Redesigning an antibody against the UPF0434 protein Mnod_1613

The target was the UPF0434 protein Mnod_1613 from Methylobacterium nodulans: MADMPSVEPTRIDPKLLELLVCPLTKGRLEYDSARQELISRSAKLAYPIRDGIPIMLPEEARPLAD

The starting binder was an antibody Fv, made of heavy and light variable domains: VH: EVQLVESGAEVKKPGSSVKVSCKASGYTFLIFAIHWVRQAPGQGLEWMGGIFVFNGKAYYAQKFQGRVTITADESTSTAYMELSSLRSEDTAVYYCARNNLYYPGAMAVWGQGTTVTVSS VL: QSALTQPASVSGSLGQSVTISCTGTSSDVGNLKYVSWYQQHPGKAPNLMIYETNRPSGVSNRFSGSKSGNTASLTISGLQAEDEADYYCSSSAGSFFIVFGGGTKLTVL

In silico complex, binder last:
């Protein structure tokens, strides 16, 4: 079965992604530009970006599916 | 050590502008917000606005909209607040403050304050 | 103009407890969100004492914060002379708009 082409997210500032860490795990975050979220795979949470401001509060985060 | 160091005191005439600088050190400047808060003599704290350094987006209290400009220069780790059309009631101490990353509105670190005196 | 109401002054005796209230109105700030408390001694910058129910590192456990309905409270137990200061609450509307209360002068008797 042929691989589907993937759409790579456009990174606005990859340096920023290296500097931000998950407040719970201190792990790296992934930027989801389509959802405007910072994803912590290690905490299984997606932190929202609202009006260009990362909301790094676990109680505001969307749980990721197992 | 996390520090915010503000520029020195200013004496200004009515109708002029003032630009206060806030030099940050001891932390990653890009990922935090800088707030600007003033305090007139004998008065309470008054939020003027702030900037999120990550995207350069500035936000202003309605009272100051149109008179205040807040900027940040990542290369020098410095934020600026410029207040135009100065009046005598703008005489105050001007503070910069950095948020707590987990609580953007919680001002965890403060500059020493810059006294701005507006007199003829 | 302020959407947050604090008493102008409160007092308490050494060793006792005191509570400072902060009440929101039905303005644009409406409900209290992300409430913080600041202590300010004369001639000095404010110092963050409480954010929501959390205490920053280095702040005495004599300071505690609570919120019920549209009122937040700062409680200081075991009052000491150094607690005499001005105290401000703040609330956020969204993540970046801040409103301060008018401030409360605490006198330690």
């Amino acid at each position: 079965m042929a691989d589907m082409p993937s759409v790579e997210p456009t990174r606005i500032d990859p340096k920023l992604l290296e500097l931000l860490v998950c407040p719970l795990t201190k792990g790296r975050l992934e930027y989801d530009s389509a959802r405007q979220e910072l994803i912590s795979r290690s905490a299984k949470l997606a932190y929202p970006i609202r009006d260009g401001i990362p909301i790094m509060l676990p109680e505001e985060a969307r749980p990721l599916a197992d | 050590e996390v520090q915010l160091v503000e520029s020195g005191a200013e004496v200004k005439k009515p109708g002029s502008s003032v630009k206060v600088s806030c030099k940050a050190s001891g932390y990653t400047f890009l990922i935090f917000a800088i707030h600007w808060v003033r305090q007139a003599p004998g008065q309470g704290l008054e939020w003027m606005g702030g900037i999120f350094v990550f995207n350069g987006k500035a936000y202003y209290a309605q009272k100051f909209q149109g008179r205040v400009t807040i900027t940040a220069d990542e290369s020098t780790s410095t934020a600026y607040m410029e207040l135009s059309s100065l009046r005598s009631e703008d005489t105050a101490v001007y503070y910069c403050a950095r948020n707590n990353l987990y609580y953007p509105g919680a001002m965890a670190v403060w500059g020493q304050g810059t006294t701005v005196t507006v007199s003829s | 103009q302020s959407a947050l109401t604090q008493p102008a002054s409160v007092s308490g005796s050494l060793g006792q407890s005191v509570t400072i209230s902060c009440t929101g109105t039905s303005s644009d700030v409406g409900n209290l969100k992300y409430v913080s408390w600041y202590q300010q001694h004369p001639g000095k910058a404010p110092n963050l004492m409480i954010y929501e129910t959390n205490r920053p590192s280095g702040v005495s456990n004599r300071f505690s914060g609570s919120k019920s309905g549209n009122t937040a409270s700062l409680t200081i137990s075991g009052l000491q002379a150094e607690d005499e200061a001005d105290y401000y609450c703040s609330s956020s509307a969204g993540s970046f708009f801040i409103v301060f209360g008018g401030g409360t002068k605490l006198t330690v008797l």

The site on the target combined helix and loops. Its hydrophobic residues were Leu16, Leu19, Leu20, Val21 and Pro23 in one stretch, and Ile53, Pro54, Ile55, Met56 and Leu57 in another, just after Gly52. Asp13, Lys15, Arg50, Asp51, Glu59 and Glu60 supplied the charges. Numbering is sequential along each chain and follows no antibody scheme.

Every structure and every verdict on binding was computed rather than measured. Each candidate was made from the best design so far, called the template, and compared with it.

If the binder underwent heavy L30F, its complex with the target was predicted to form more readily. The starting design could not be placed reliably on the target, whereas the new Phe30, in CDR-H1, rested against target Asp13, Lys15 and Leu16. The larger ring may have covered that leucine and the carbon stem of the lysine better. This candidate became the template.

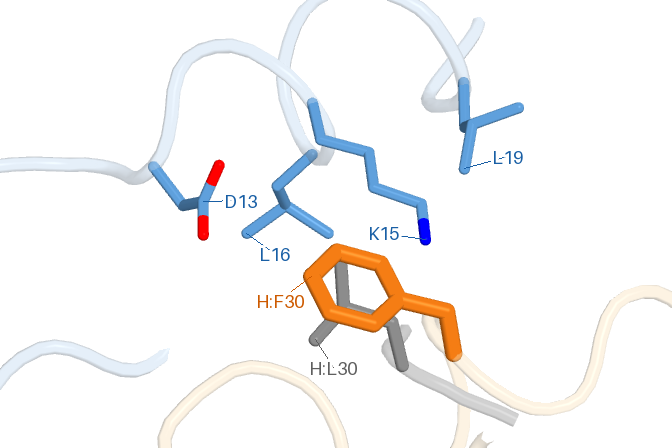
Heavy L30F beside target Asp13, Lys15, Leu16 and Leu19, with the old side chain gray, the new one orange and the target's residues blue. Each close-up shows one of several predicted models, with close polar atoms joined by dashes; a bond that most other predictions lack is treated as absent in the text.

For heavy I31L and P104I with light N54T, the model output was improved binding. In CDR-H1, Ile31 had met target Leu16, Leu19 and Leu20, and Leu31 kept Leu19 and Leu20. In CDR-H3, Pro104 had made no lasting contact, while Ile104 grazed target Ile53 and Ile55. Light position 54, in CDR-L2, stayed out of contact. Elsewhere, heavy Tyr102 gained a hydrogen bond to the backbone of target Val21, and light Phe96 reached target Arg50. The benefit may have been indirect, and no single replacement could claim it. All three entered the template.

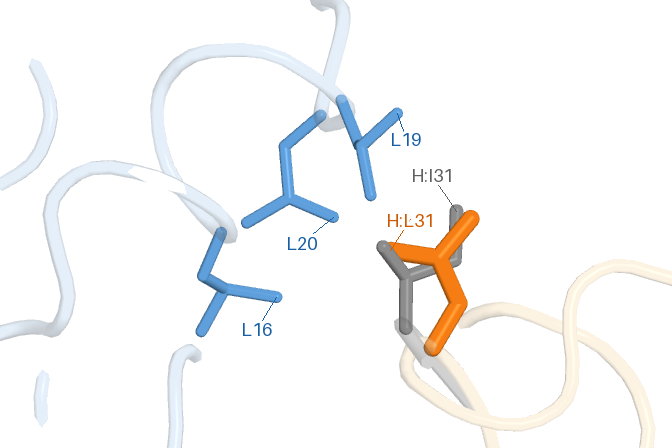
Heavy I31L with target Leu16, Leu19 and Leu20.

Heavy M107I versus the template gave the predicted advantage to the template. Neither side chain at this CDR-H3 position engaged the target. Yet heavy Leu31 lost target Leu19, and heavy Phe54 lost target Ile53 and Pro54, although heavy Tyr59 and Tyr102 gained contacts. Exchanging flexible methionine for branched isoleucine may have shifted the loops from within.

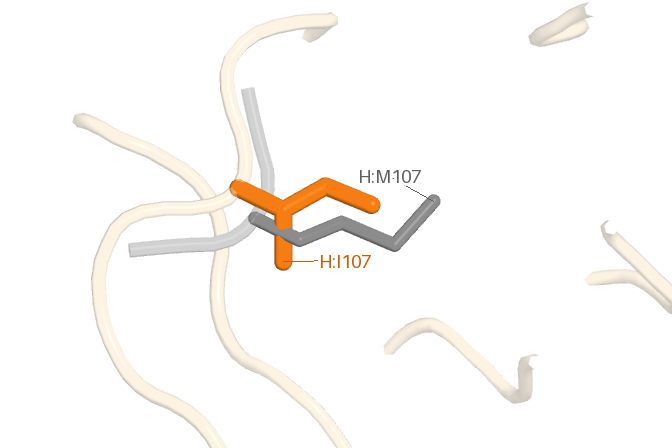
Heavy M107I, with no target residue near enough to draw.

With heavy F54Y introduced, what we saw in the model was far looser binding. Phe54, in CDR-H2, had nestled against target Leu16, Ile53 and Pro54, but the candidate had no dependable docked arrangement. Tyrosine adds only a hydroxyl, so the likely problem was a polar group in a hydrophobic spot that lacked either room or a hydrogen-bond partner. The template kept phenylalanine.

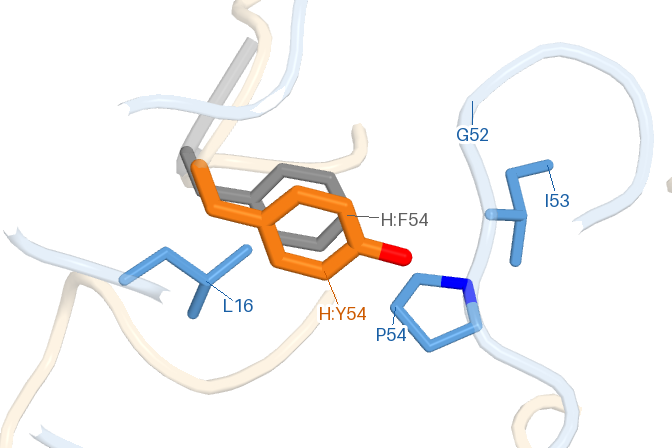
Heavy F54Y with target Leu16, Gly52, Ile53 and Pro54.

After heavy F30I, L31I and G105Y, the binder was expected to hold the target more loosely than the template did. Ile30 only brushed target Asp13, giving up the ring's contacts with Lys15 and Leu16. Ile31 took those over and kept target Leu19, but let go of Leu20. Tyr105 in CDR-H3, like the glycine, made no steady contact. Heavy Phe54 slid off target Leu16 and Pro54 toward Thr10 and Gly52, and heavy Glu74 lost its salt bridge to target Lys15. This suggested a less favorable seating, and the candidate was dropped.

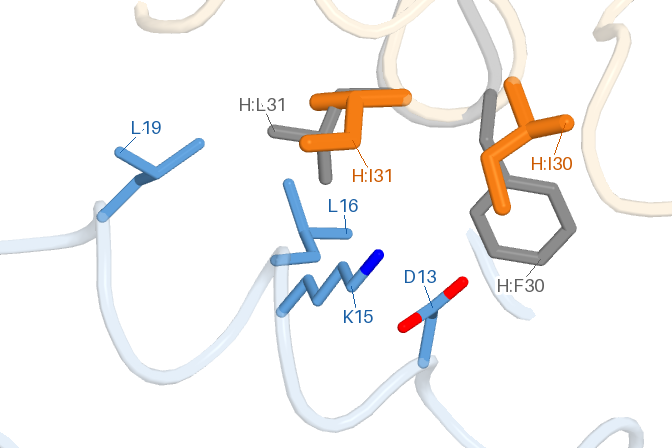
Heavy L31I and F30I near target Asp13, Lys15, Leu16 and Leu19, with the old binder overlaid on the new pose.

The thing to know about heavy F52N and Y103D with light F96M was that they greatly weakened the predicted interaction. In the template, heavy Phe52 in CDR-H2 leaned on target Ile53, heavy Tyr103 in CDR-H3 on target Leu57, and light Phe96 in CDR-L3 on target Arg50, Ile53 and Ile55. Without these rings, no convincing complex emerged. Stripping aromatic cover from a largely hydrophobic loop was a plausible cause, though the blame could not be divided. The template stood.

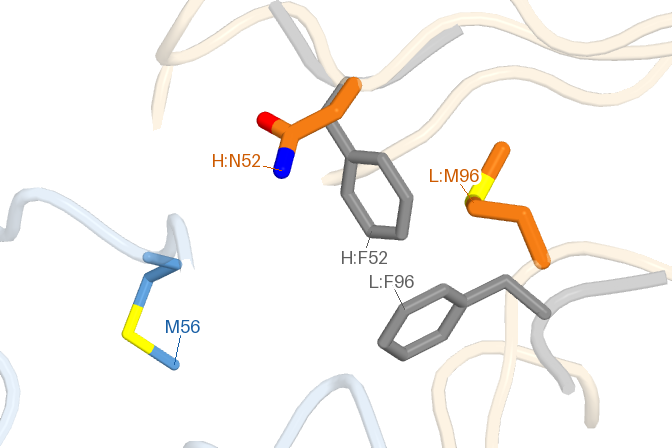
Light F96M and heavy F52N near target Met56, with the old binder overlaid on the new pose.

If the binder took on heavy Y103N and G105Y, the complex was predicted to form less readily. Asn103 still met target Leu57, as the tyrosine had, and position 105 remained out of contact. The differences lay farther off. Heavy Phe30 and Phe54 both lost target Leu16, and Phe54 also lost target Pro54. New contacts, including heavy Leu31 with target Leu16, apparently did not compensate, and neither replacement was kept.

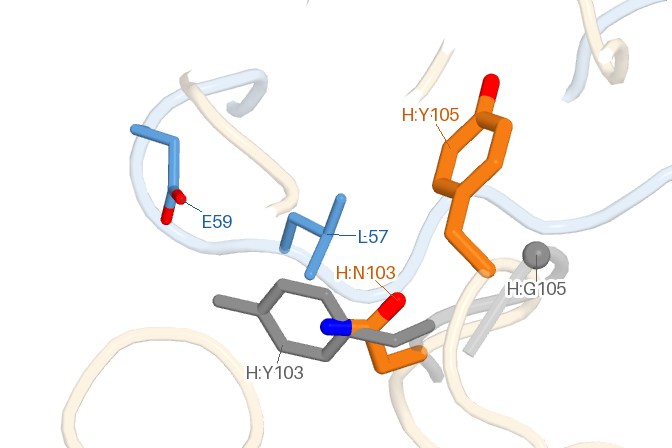
Heavy Y103N and G105Y with target Leu57 and Glu59.

For heavy F30L, L31I and A106S, the model output was severely impaired binding. The candidate could not be placed with confidence. It had restored the starting CDR-H1 residues, removing Phe30 from target Asp13, Lys15 and Leu16, and Leu31 from target Leu19 and Leu20. Ala106 in CDR-H3 had had no steady contact to lose. Since L30F alone had helped, its reversal was the leading suspect. The template was unchanged.

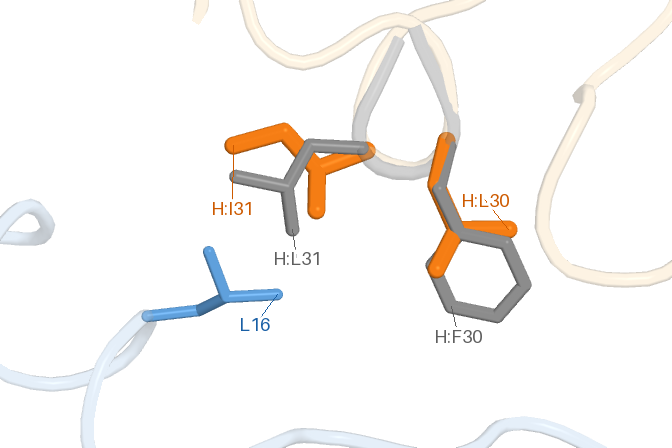
Heavy F30L and L31I near target Leu16, with the old binder overlaid on the new pose.

Heavy F54K, N55Y and Y102Q versus the template gave a large predicted advantage to the template. No trustworthy pose remained. Lysine brought a charge where Phe54 had met target Leu16, Ile53 and Pro54, and tyrosine added bulk where Asn55 had skimmed target Gly52 and Ile53. Glutamine replaced Tyr102 of CDR-H3, which had lain against target Pro23 and Met56 while hydrogen-bonding to the Val21 backbone. Any of these could have hurt.

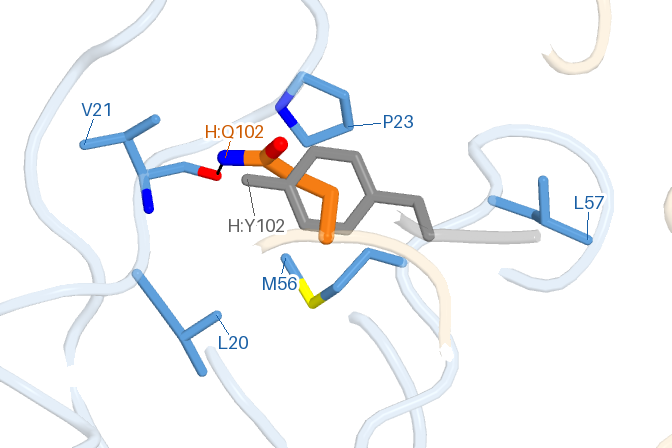
Heavy Y102Q with target Leu20, Val21, Pro23, Met56 and Leu57.

With heavy Y59M introduced, what we saw in the model was probably looser binding. Tyr59, in CDR-H2, had hydrogen-bonded to target Asp51. Methionine's side chain cannot donate that bond, and it found no stable contact. Heavy Lys57 gained a hydrogen bond to the backbone of target Asp51, but heavy Phe54 lost target Ile53, and light Phe96 lost target Arg50 and Ile53. The tyrosine may have steadied this region, and it stayed.

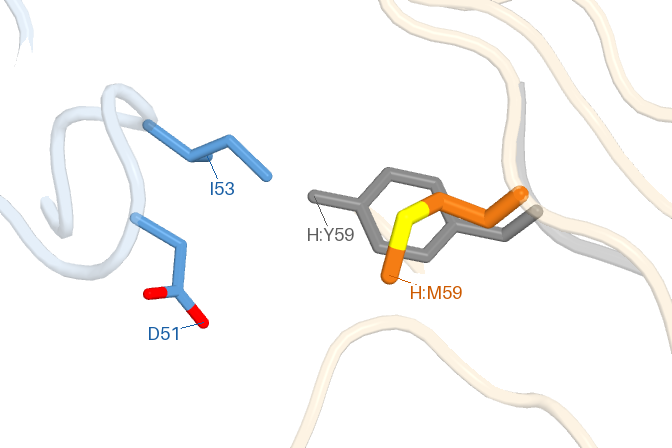
Heavy Y59M with target Asp51 and Ile53.

After heavy G105Y and light S92P, the binder was expected to hold the target more tightly than the template did. Tyr105 lightly touched target Leu57, which the glycine had not, while light position 92 in CDR-L3 stayed out of contact. Heavy Tyr59 gained packing against target Ile53, and light Tyr34 against target Glu59. Proline may have stiffened its loop in a useful shape. G105Y had also appeared in losing candidates, and neither replacement was tested alone, so the credit went to the pair. Both joined the template.

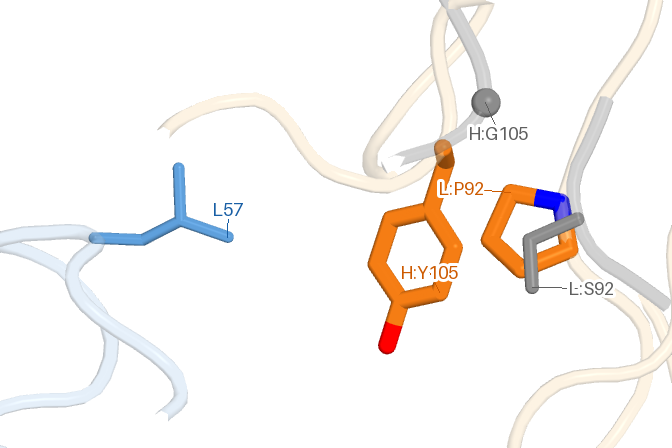
Heavy G105Y and light S92P with target Leu57.

The thing to know about heavy A58T and Y103N was that they weakened the predicted interaction. Position 58, in CDR-H2, was out of contact before and after. Asn103 kept target Leu57 and heavy Tyr105 settled onto it too, while light Tyr34 lost target Glu59. With further contacts gained elsewhere, the interface did not readily explain the decline. The candidate was set aside.

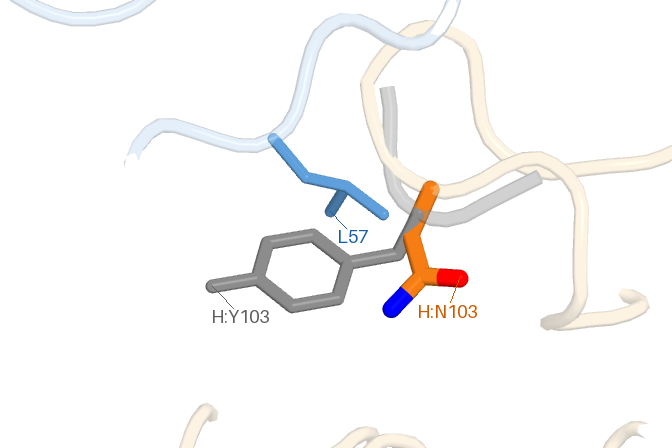
Heavy Y103N with target Leu57.

If the binder underwent heavy N100D and Y103N, the complex was predicted to form far less readily. Position 100, in CDR-H3, made no steady contact in either form, and Asn103 retained only a faint touch on target Leu57. Despite some gains elsewhere, heavy Phe30 lost target Leu16, heavy Phe54 lost target Pro54, and heavy Lys57 lost its salt bridge to target Asp51. The new charge may have disturbed CDR-H3 and compounded the loss of the ring. The template stood.

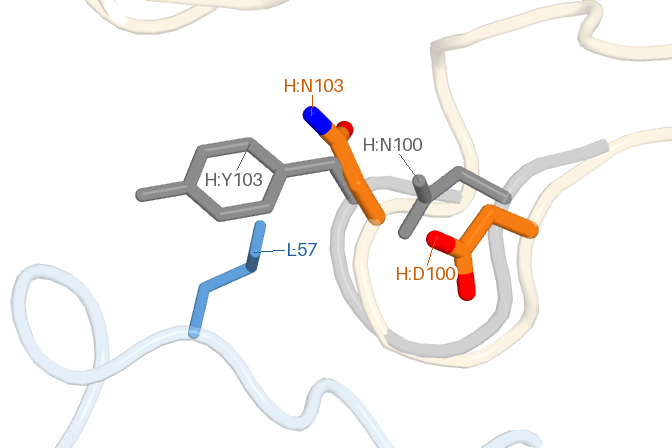
Heavy Y103N and N100D with target Leu57.

For heavy A106L and A108D with light P56Q, the model output was impaired binding. None of these positions, in CDR-H3 and CDR-L2, engaged the target before or after. Heavy Leu101 gained target Leu16 and Leu20, but heavy Tyr103 left target Leu57, and light Tyr34 lost its packing against target Glu60. Added bulk and charge may have reshaped CDR-H3. These replacements were not kept.

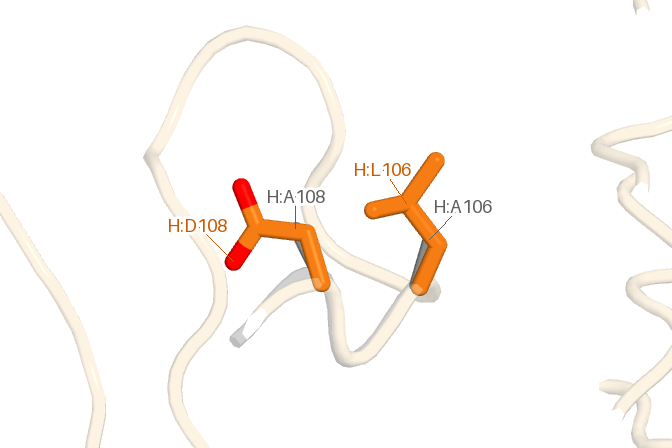
Heavy A106L and A108D, with no target residue near enough to draw.

The best design overall carried heavy L30F, I31L, P104I and G105Y with light N54T and S92P. It was predicted to bind far better than the start, with moderate confidence in the modelled interface.

Its sequence was: VH: EVQLVESGAEVKKPGSSVKVSCKASGYTFFLFAIHWVRQAPGQGLEWMGGIFVFNGKAYYAQKFQGRVTITADESTSTAYMELSSLRSEDTAVYYCARNNLYYIYAMAVWGQGTTVTVSS VL: QSALTQPASVSGSLGQSVTISCTGTSSDVGNLKYVSWYQQHPGKAPNLMIYETTRPSGVSNRFSGSKSGNTASLTISGLQAEDEADYYCSSPAGSFFIVFGGGTKLTVL

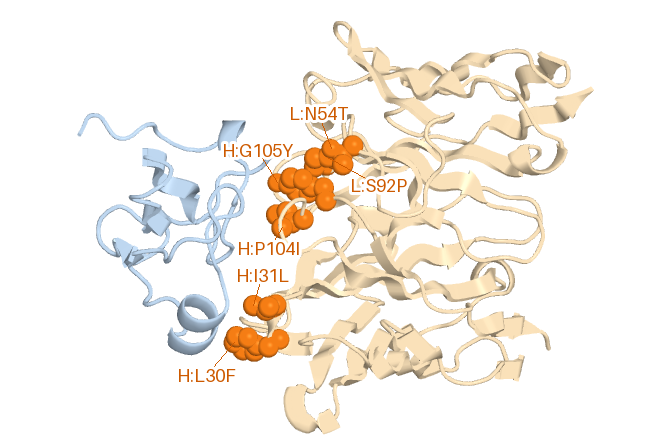
The whole final complex, with the target pale blue, the binder pale orange and the side chains that differ from the start as orange spheres.

For this target, the predictions favored aromatic and aliphatic cover over the hydrophobic stretches. The clearest evidence, from single replacements, was for heavy Phe30 against target Asp13, Lys15 and Leu16, and heavy Phe54 against target Leu16, Ile53 and Pro54. Other positions were changed only in groups. Heavy Leu31 covered target Leu19 and Leu20, heavy Phe52 and light Phe96 shared target Ile53, and heavy Tyr103 met target Leu57. Heavy Tyr102 combined packing against target Pro23 and Met56 with a hydrogen bond to the Val21 backbone.

The favored design also gave target charges polar partners. Heavy Lys57 and Tyr59 met target Asp51, heavy framework Glu74 paired with target Lys15, and light Lys33 and Tyr34 in CDR-L1 met target Glu60. Of these, only Tyr59 was ever replaced, probably for the worse.

The predictions argued against a smaller aliphatic residue at heavy 30, even an added hydroxyl at heavy 54, and combinations that traded interface rings for small polar or charged side chains. They also favored caution at heavy 100 and 106 to 108, which made no steady contact with the target, yet were changed only in candidates that fared worse.